Mutations at the interface between an antibody Fv and a Synechococcus Rap1a domain protein

The surface covered by the antibody consisted of helical residues, the short loop between them, and a second loop near the C-terminus. It belonged to a Rap1a immunity protein domain-containing protein from an unclassified Synechococcus. All structures and effects on binding described here were computed, and none was measured.

The target sequence was: MRNQSIKTLALLGGLLLATTTAKAENPYDPNSYWFGFTAGAGATLCQSVKAGIISKANGVSVFDGIRESFETDPKITEFKDDFLVAFQILKKSPDCNGVIE

The starting Fv was: VH: DVQLQESGPSLVKPSQTLSLTCSVTGDSVSSQAWSWIRKFPGNRLEYMGYVSVLDLTVYNPSLKSRISITRDTSKNQYYLDLNSVTTEDTATYYCANFEGDYWGQGTLVTVSA VL: DIVLTQSPATLSVTPGNSVSLSCRASQSVRSNLHWYQQKSHESPRLLIKYASTLESGIPSRFSGSGSGTDFTLSINSVETEDFGMYFCQQAFEDPHTFGGGTKLEIK

Co-folded model of the target and the binder:
């Protein structure tokens, strides 16, 4: 239950945020939004793993789900470069060791 | 400079509850996650479980409902309770932080009639 | 559970020689493999974290390598203080698990 719920929450969270931003969109820069979403979600996953709240395997799975959304979800795939910039920053963080590589 | 020390009984009778205390100095028990690990005769290590920063617990399924790990921030301690022990629970018990870079000295607990 | 298989079970070495210890995981743990030393009557001591990162205060003759399922701990020029048990541990997936250990002994 916990592992499936964590994966489901991450995928739903990504889709919900994307859908909500798309509907409310106008005054926000979508590139800054998706960069910030990836950086924030990744940092939160890494801190949660460090704190013992979720396993490293679950943190990896959740982040992989976020990556997959930028590869396959037609609503956000155009922002894959923003994901990649955030990903490179997260990879360098010591807090993400073993989680985002 | 973080230091951990186990305390508790060295002899427990079968069917009773094994209760151990880990006293933490040099850091707050609330600032990180903390683990219990045991070593059986024959040099086999078993990770028993841990309590997270948010007071959530993760237990080895091999111990199921027998194990409880709790903490007390006012005493800066965390605890192991292992119910319904048998002679197979005879081991040296260690407290350690979640990252594994600080360990207590270990305490041998023998389970026998 | 992720099973860690360590080999050899016992490794005899003359001080000054170099050795390699193996740990194989039953499924990928990516870089989440840690190495511990335990001497008689002592607590485990963390040597290497995340496959290859040397823990502070550990002599540089220790090194680790590997990723995924196959991992190696290397000790260059073994010293008499290095004899004892060596365990690998995965902290990738719950429950965390240890290998069965390798005993490093003189001769």
């Amino acid at each position: 239950m916990r592992n499936q719920s964590i994966k489901t929450l991450a995928l739903l969270g990504g889709l919900l945020l994307a859908t909500t931003t798309a509907k409310a969109e106008n005054p926000y820069d979508p590139n800054s939004y998706w960069f910030g979403f990836t950086a924030g979600a990744g940092a939160t996953l890494c801190q949660s793993v460090k704190a013992g709240i979720i396993s490293k395997a679950n943190g990896v799975s959740v982040f992989d789900g976020i990556r997959e959304s930028f590869e396959t979800d037609p609503k956000i795939t155009e922002f894959k470069d923003d994901f990649l910039v955030a990903f490179q920053i997260l990879k360098k963080s010591p807090d993400c060791n073993g989680v985002i590589e | 400079d973080v230091q951990l020390q186990e305390s508790g009984p060295s002899l427990v009778k079968p069917s009773q509850t094994l209760s151990l205390t880990c006293s933490v100095t040099g850091d707050s028990v609330s600032s990180q996650a903390w683990s219990w690990i045991r070593k059986f005769p024959g040099n086999r290590l078993e990770y028993m479980g841990y309590v997270s920063v948010l007071d959530l617990t993760v237990y080895n399924p091999s111990l199921k409902s027998r194990i409880s790990i709790t903490r007390d921030t006012s005493k800066n301690q965390y605890y192991l309770d292992l119910n319904s022990v048998t002679t197979e629970d005879t081991a040296t018990y260690y407290c350690a932080n979640f990252e594994g870079d600080y360990w207590g000295q270990g305490t041998l607990v023998t389970v026998s009639a | 559970d992720i099973v860690l298989t360590q080999s050899p079970a016992t490794l005899s070495v003359t001080p000054g020689n170099s050795v390699s210890l193996s740990c194989r995981a039953s499924q990928s743990v990516r870089s989440n493999l840690h190495w511990y030393q335990q001497k008689s009557h002592e607590s485990p001591r963390l040597l290497i974290k995340y496959a290859s990162t040397l823990e502070s205060g550990i002599p540089s003759r220790f090194s680790g390598s590997g990723s995924g399922t196959d991992f190696t701990l290397s000790i260059n020029s073994v010293e008499t203080e290095d004899f004892g048990m060596y365990f690998c541990q995965q902290a990738f997936e719950d429950p965390h698990t240890f290998g069965g250990g390798t005993k490093l002994e003189i001769k």

Residues were numbered sequentially along each chain, without an antibody numbering scheme. At the start, the heavy chain lay against target A51, G52 and I53, while the light chain met target K56, A57, V60, D64, N97, G98 and E101. Each candidate was made from the best design so far, called the parent, and compared with it.

The light-chain Y50->R variant was predicted to bind far less avidly than the parent. In CDR-L2, the tyrosine had hydrogen-bonded to target K56 and rested against K56, N97 and G98. With arginine, the complex could not be modelled reliably. A positive charge beside the lysine was a plausible cause, as was the loss of the ring.

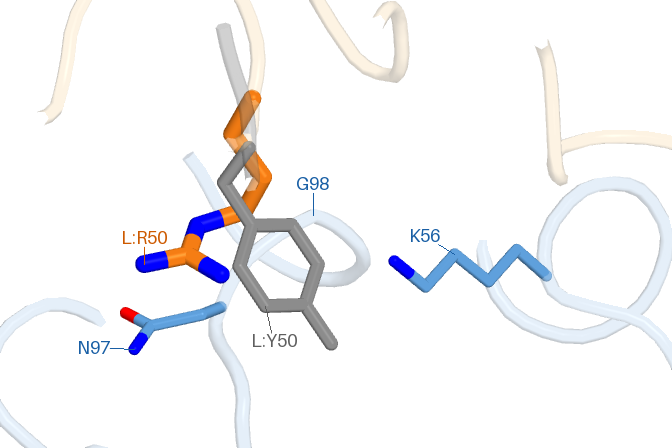
Light-chain Y50->R near target K56, N97 and G98, with the old side chain in gray, the new one in orange and target residues in blue. Only one of the repeated predictions is pictured each time, with dashes for its possible hydrogen bonds; the discussion ignores those that don't recur across predictions.

Introducing light-chain R30->L gave an improvement in predicted binding. This CDR-L1 position exchanged a salt bridge with target D64 for nonpolar contact with target V60. Exposed salt bridges often contribute little because water competes for both partners, so covering the valine may have been worth more. This candidate became the parent.

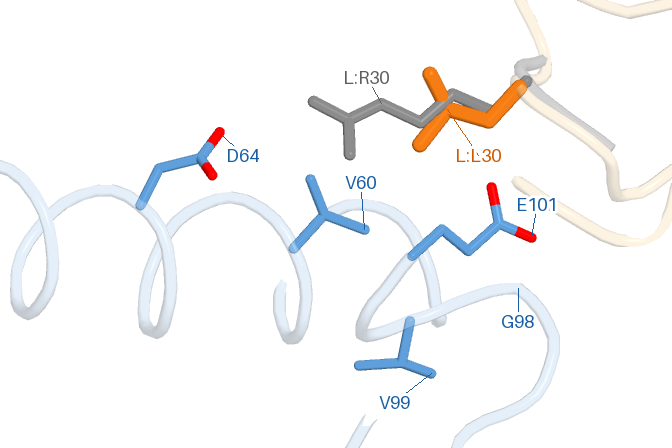
Light-chain R30->L with target V60, D64 and nearby residues.

With light-chain Y50->R and A91->L together, modelled binding weakened greatly. The arginine touched target N97 but lacked the tyrosine's hydrogen bond to K56 and its contact with G98. In CDR-L3, leucine only grazed target K56, as alanine had. A new hydrogen bond from heavy-chain Y50 to the backbone of target G52 did not compensate. Given its earlier effect alone, the arginine was the likelier cause.

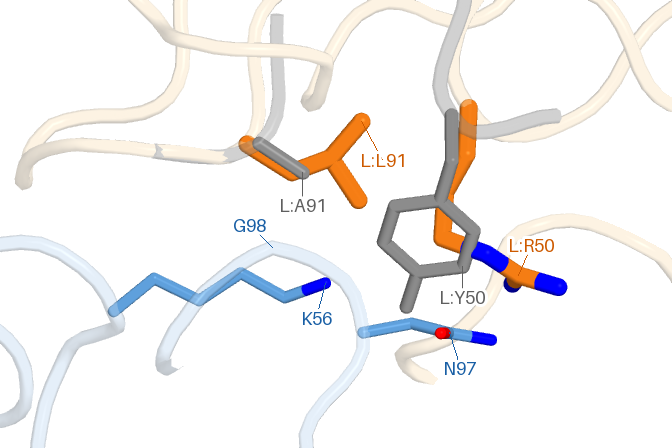
Light-chain Y50->R and A91->L with target K56, N97 and G98.

The heavy-chain S52->Y variant was expected to bind much less tightly than the parent. The small CDR-H2 serine had sat against target G52, and its replacement yielded no dependable binding arrangement. A glycine lets a partner come close to the backbone, so there was probably no room for an aromatic ring.

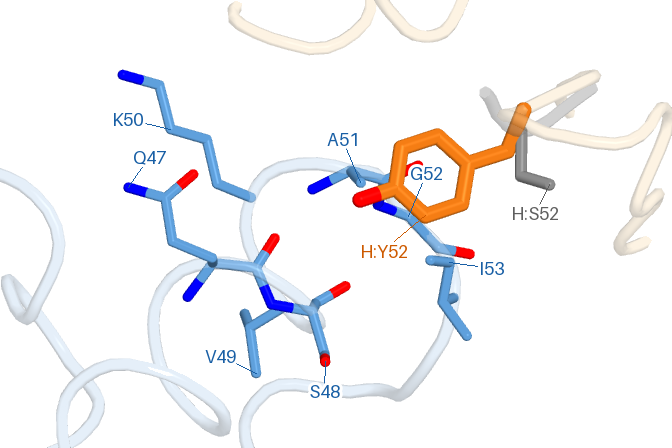
Heavy-chain S52->Y, laid onto the parent's pose, with target residues Q47 to I53.

Combining heavy-chain L54->M with light-chain A91->L produced no clear shift in computed binding. Methionine lay against target I53 as the CDR-H2 leucine had, consistent with an exchange of similar nonpolar groups, and light-chain L91 again scarcely reached target K56. Heavy-chain Y50 gained a hydrogen bond to the backbone of target G52, while light-chain N32 lost its bond to K56. Neither mutation was kept.

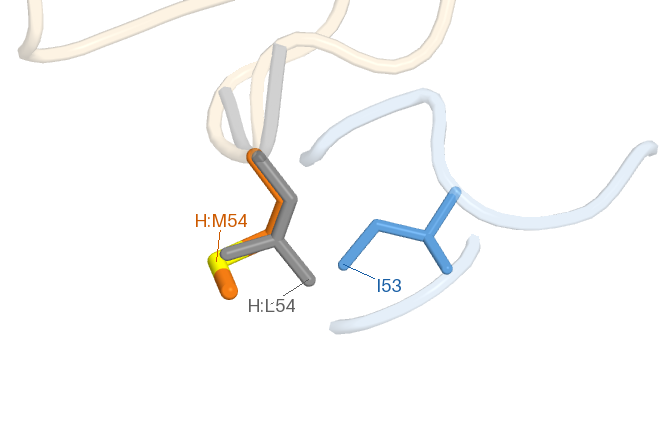
Heavy-chain L54->M beside target I53.

With heavy-chain F98->L, predicted binding held steady. The CDR-H3 phenylalanine had leaned on target G52, whereas leucine only brushed K50 and G52. The ring's contact therefore seemed to add little, and the parent was retained.

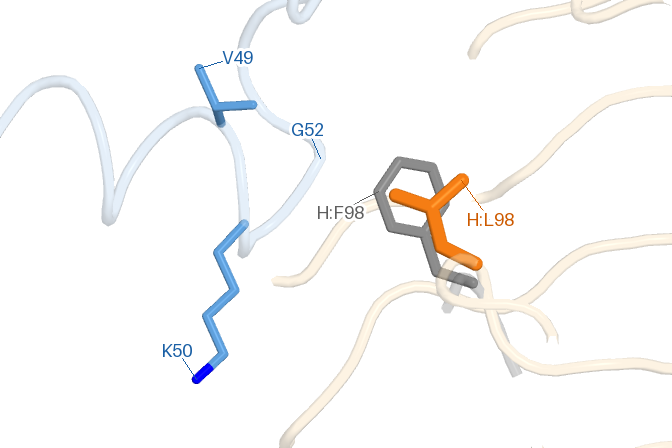
Heavy-chain F98->L with target V49, K50 and G52.

The variant carrying heavy-chain L56->D and F98->L was predicted to bind more avidly than the parent. Neither leucine nor aspartate at CDR-H2 position 56 made lasting contact with the target, and L98 again only skimmed target K50 and G52. Elsewhere, heavy-chain Y50 gained a hydrogen bond to target R2. Because F98->L alone had been neutral, the gain appeared to require the aspartate, perhaps together with L98, although no contact of its own explained it. Both mutations were carried forward.

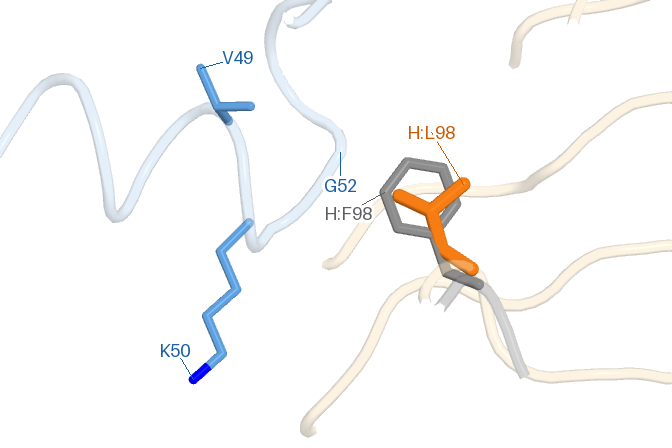
Heavy-chain F98->L shown near target V49, K50 and G52.

Introducing light-chain F92->I brought a steep decline in modelled binding. The CDR-L3 phenylalanine had lain across target K56 and A57, and its backbone had hydrogen-bonded to the backbones of both. Isoleucine still touched both residues but kept only the bond to A57. Its branching close to the main chain may have disturbed that pairing, and it offered no flat ring to lay on the helix.

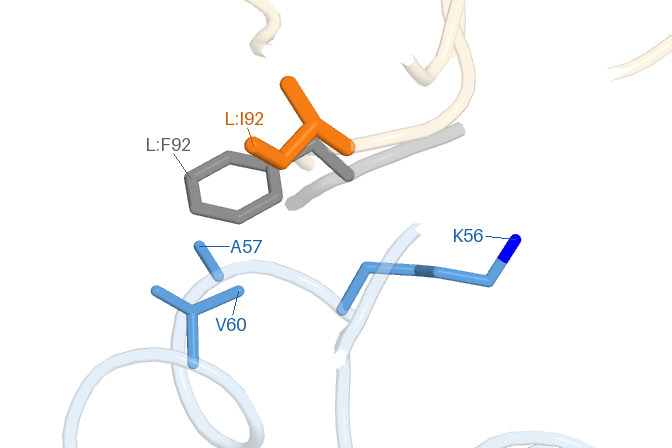
Light-chain F92->I with target K56, A57 and V60.

With light-chain F92->Y, predicted binding weakened sharply. No trustworthy arrangement emerged to replace the phenylalanine's packing and backbone bonds at target K56 and A57. Tyrosine adds only a hydroxyl, which might have been crowded or left without a polar partner. Together with the isoleucine result, this suggested that neither hydrophobicity nor aromaticity sufficed without the particular fit of phenylalanine.

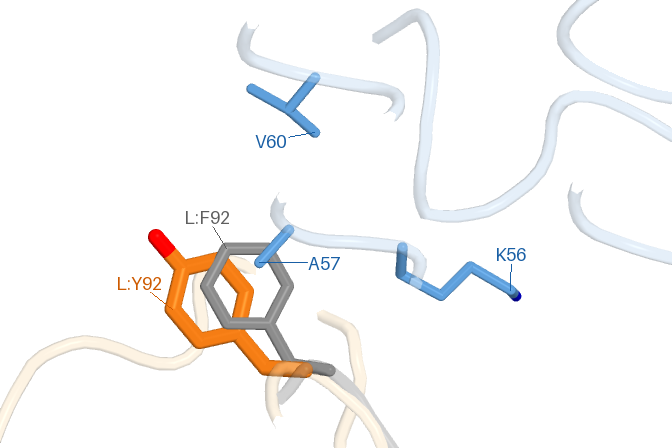
Light-chain F92->Y, laid onto the parent's pose, with target K56, A57 and V60.

The heavy-chain Y50->G variant was expected to bind about as well as the parent. The CDR-H2 tyrosine had hydrogen-bonded to target R2 and rested on G52, while glycine made no persistent contact. Those interactions were apparently dispensable, a reminder that a visible contact need not carry much weight. The parent was unchanged.

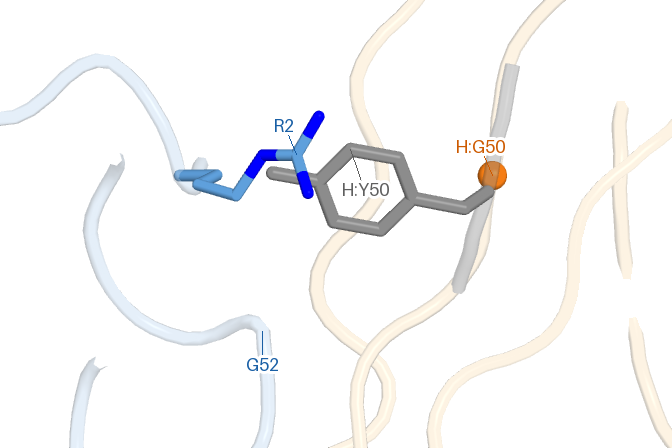
Heavy-chain Y50->G with target R2 and G52.

Introducing heavy-chain Y50->F left computed binding essentially where it was. Phenylalanine preserved the contact with target G52 but, lacking the hydroxyl, gave up the hydrogen bond to R2. This supported the view that the bond mattered little. The mutation was not adopted.

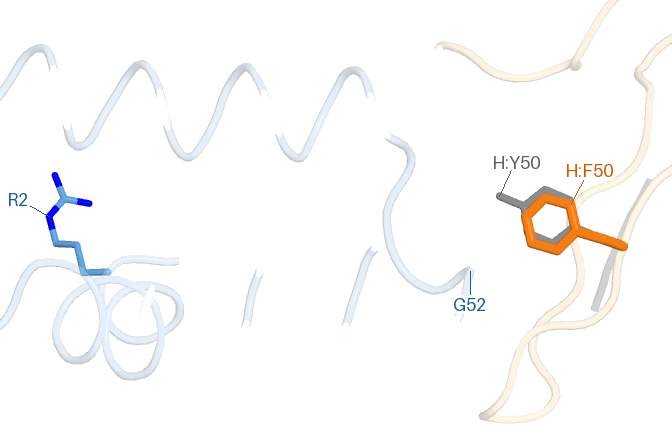
Heavy-chain Y50->F with target R2 and G52.

With heavy-chain Y50->G and V53->P together, predicted binding fell severely, and the Fv could not be placed on the target with confidence. In the parent, V53 of CDR-H2 had touched target A51 and shared a backbone hydrogen bond with it. Since Y50->G alone had been tolerated, the loss pointed to the proline or to its combination with glycine. Proline has no amide hydrogen and restricts the backbone, either of which could have broken the pairing.

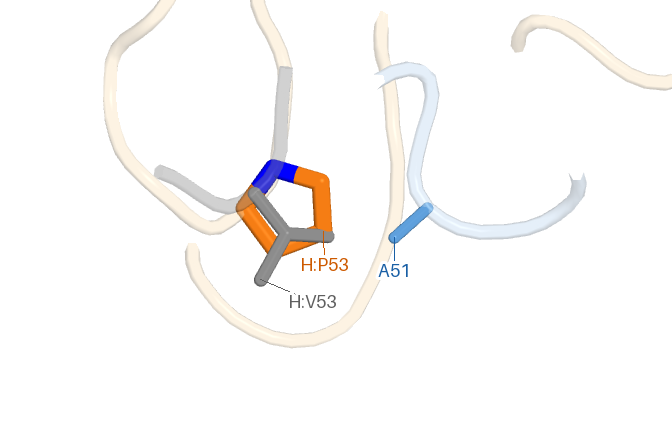
Heavy-chain V53->P, laid onto the parent's pose, beside target A51.

The heavy-chain L98->V variant was predicted to bind less avidly than the parent. The shorter valine lost even the leucine's marginal contact with target K50 and G52. The bond from heavy-chain Y50 to target R2 also disappeared, though earlier candidates had shed it without evident cost. As phenylalanine and leucine had performed alike, valine may have lacked reach, or its branching may have altered the loop.

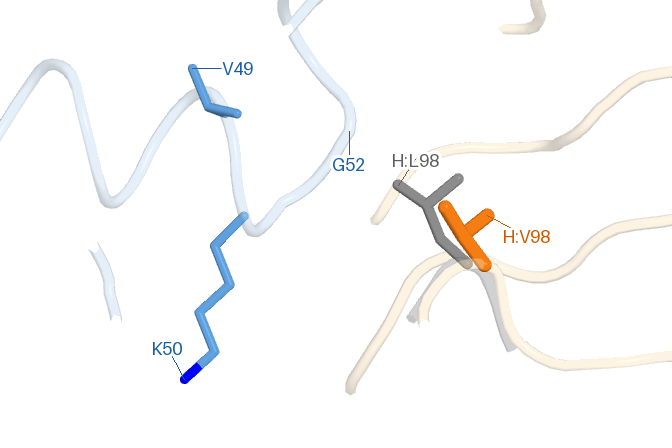
Heavy-chain L98->V with target V49, K50 and G52.

Introducing light-chain A91->D yielded an improvement in modelled binding. Whereas alanine had hardly reached target K56, aspartate settled against it and formed a salt bridge. Leucine had never engaged the lysine closely, so complementary charge was a likelier explanation than added size. The bond from heavy-chain Y50 to target R2 was again lost. This candidate became the parent.

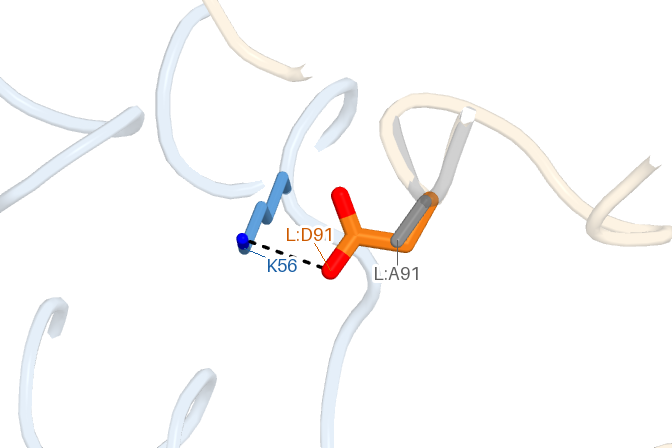
Light-chain A91->D beside target K56.

With heavy-chain S52->E, predicted binding weakened drastically. The serine had fitted against target G52 and I53 in the parent, and the glutamate variant gave no reliable complex. Burying a charge against these uncharged residues could have been costly, but the similar result with neutral tyrosine suggested that size was the shared problem.

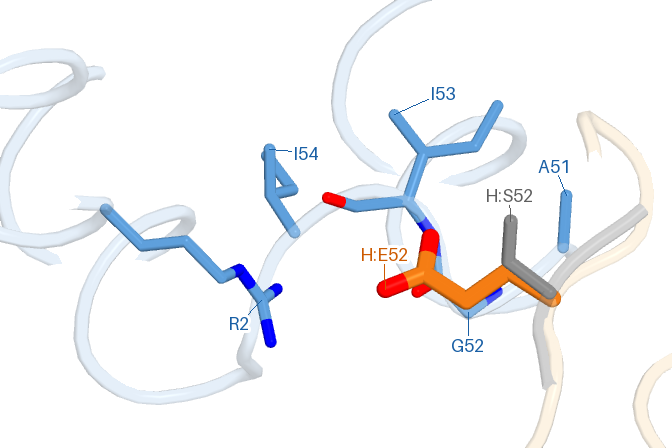
Heavy-chain S52->E, laid onto the parent's pose, with target R2, A51, G52, I53 and I54.

The best design overall carried light-chain R30->L and A91->D with heavy-chain L56->D and F98->L. It was predicted to bind far better than the starting Fv, and its interface was modelled with confidence.

Its sequence was: VH: DVQLQESGPSLVKPSQTLSLTCSVTGDSVSSQAWSWIRKFPGNRLEYMGYVSVLDDTVYNPSLKSRISITRDTSKNQYYLDLNSVTTEDTATYYCANLEGDYWGQGTLVTVSA VL: DIVLTQSPATLSVTPGNSVSLSCRASQSVLSNLHWYQQKSHESPRLLIKYASTLESGIPSRFSGSGSGTDFTLSINSVETEDFGMYFCQQDFEDPHTFGGGTKLEIK

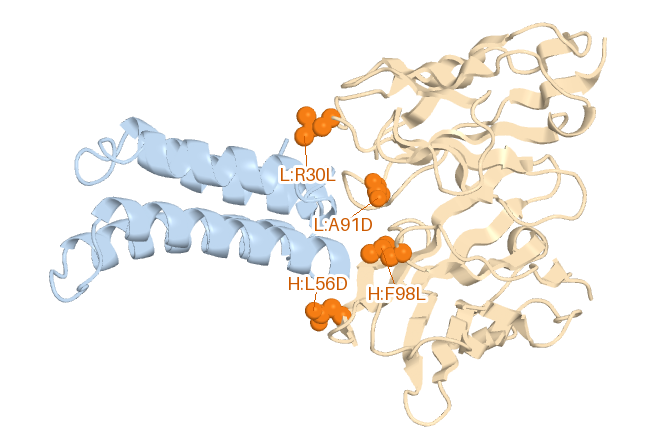
The whole final complex, with the target in pale blue, the binder in pale orange and side chains that differ from the start as orange spheres.

Taken together, the predictions favored a light chain organized around target K56, with aspartate at position 91 to pair with its charge and tyrosine at 50 to hydrogen-bond to it while covering target N97 and G98. They also favored phenylalanine at light-chain 92, lying over target K56, A57 and V60, and a nonpolar leucine at light-chain 30 against V60. Light-chain S31 and N32 supplied further hydrogen bonds, but their importance was not tested.

In the heavy chain, the predictions favored a close approach to target A51, G52 and I53, with a small serine at position 52 and a backbone at 53 able to pair with A51. Leucine or methionine appeared to serve at heavy-chain 54, aspartate at 56 was preferred alongside leucine at 98, and position 50 accepted both phenylalanine and glycine. The changes to avoid were arginine at light-chain 50, isoleucine or tyrosine at light-chain 92, large side chains at heavy-chain 52, valine at heavy-chain 98 and, probably, proline at heavy-chain 53.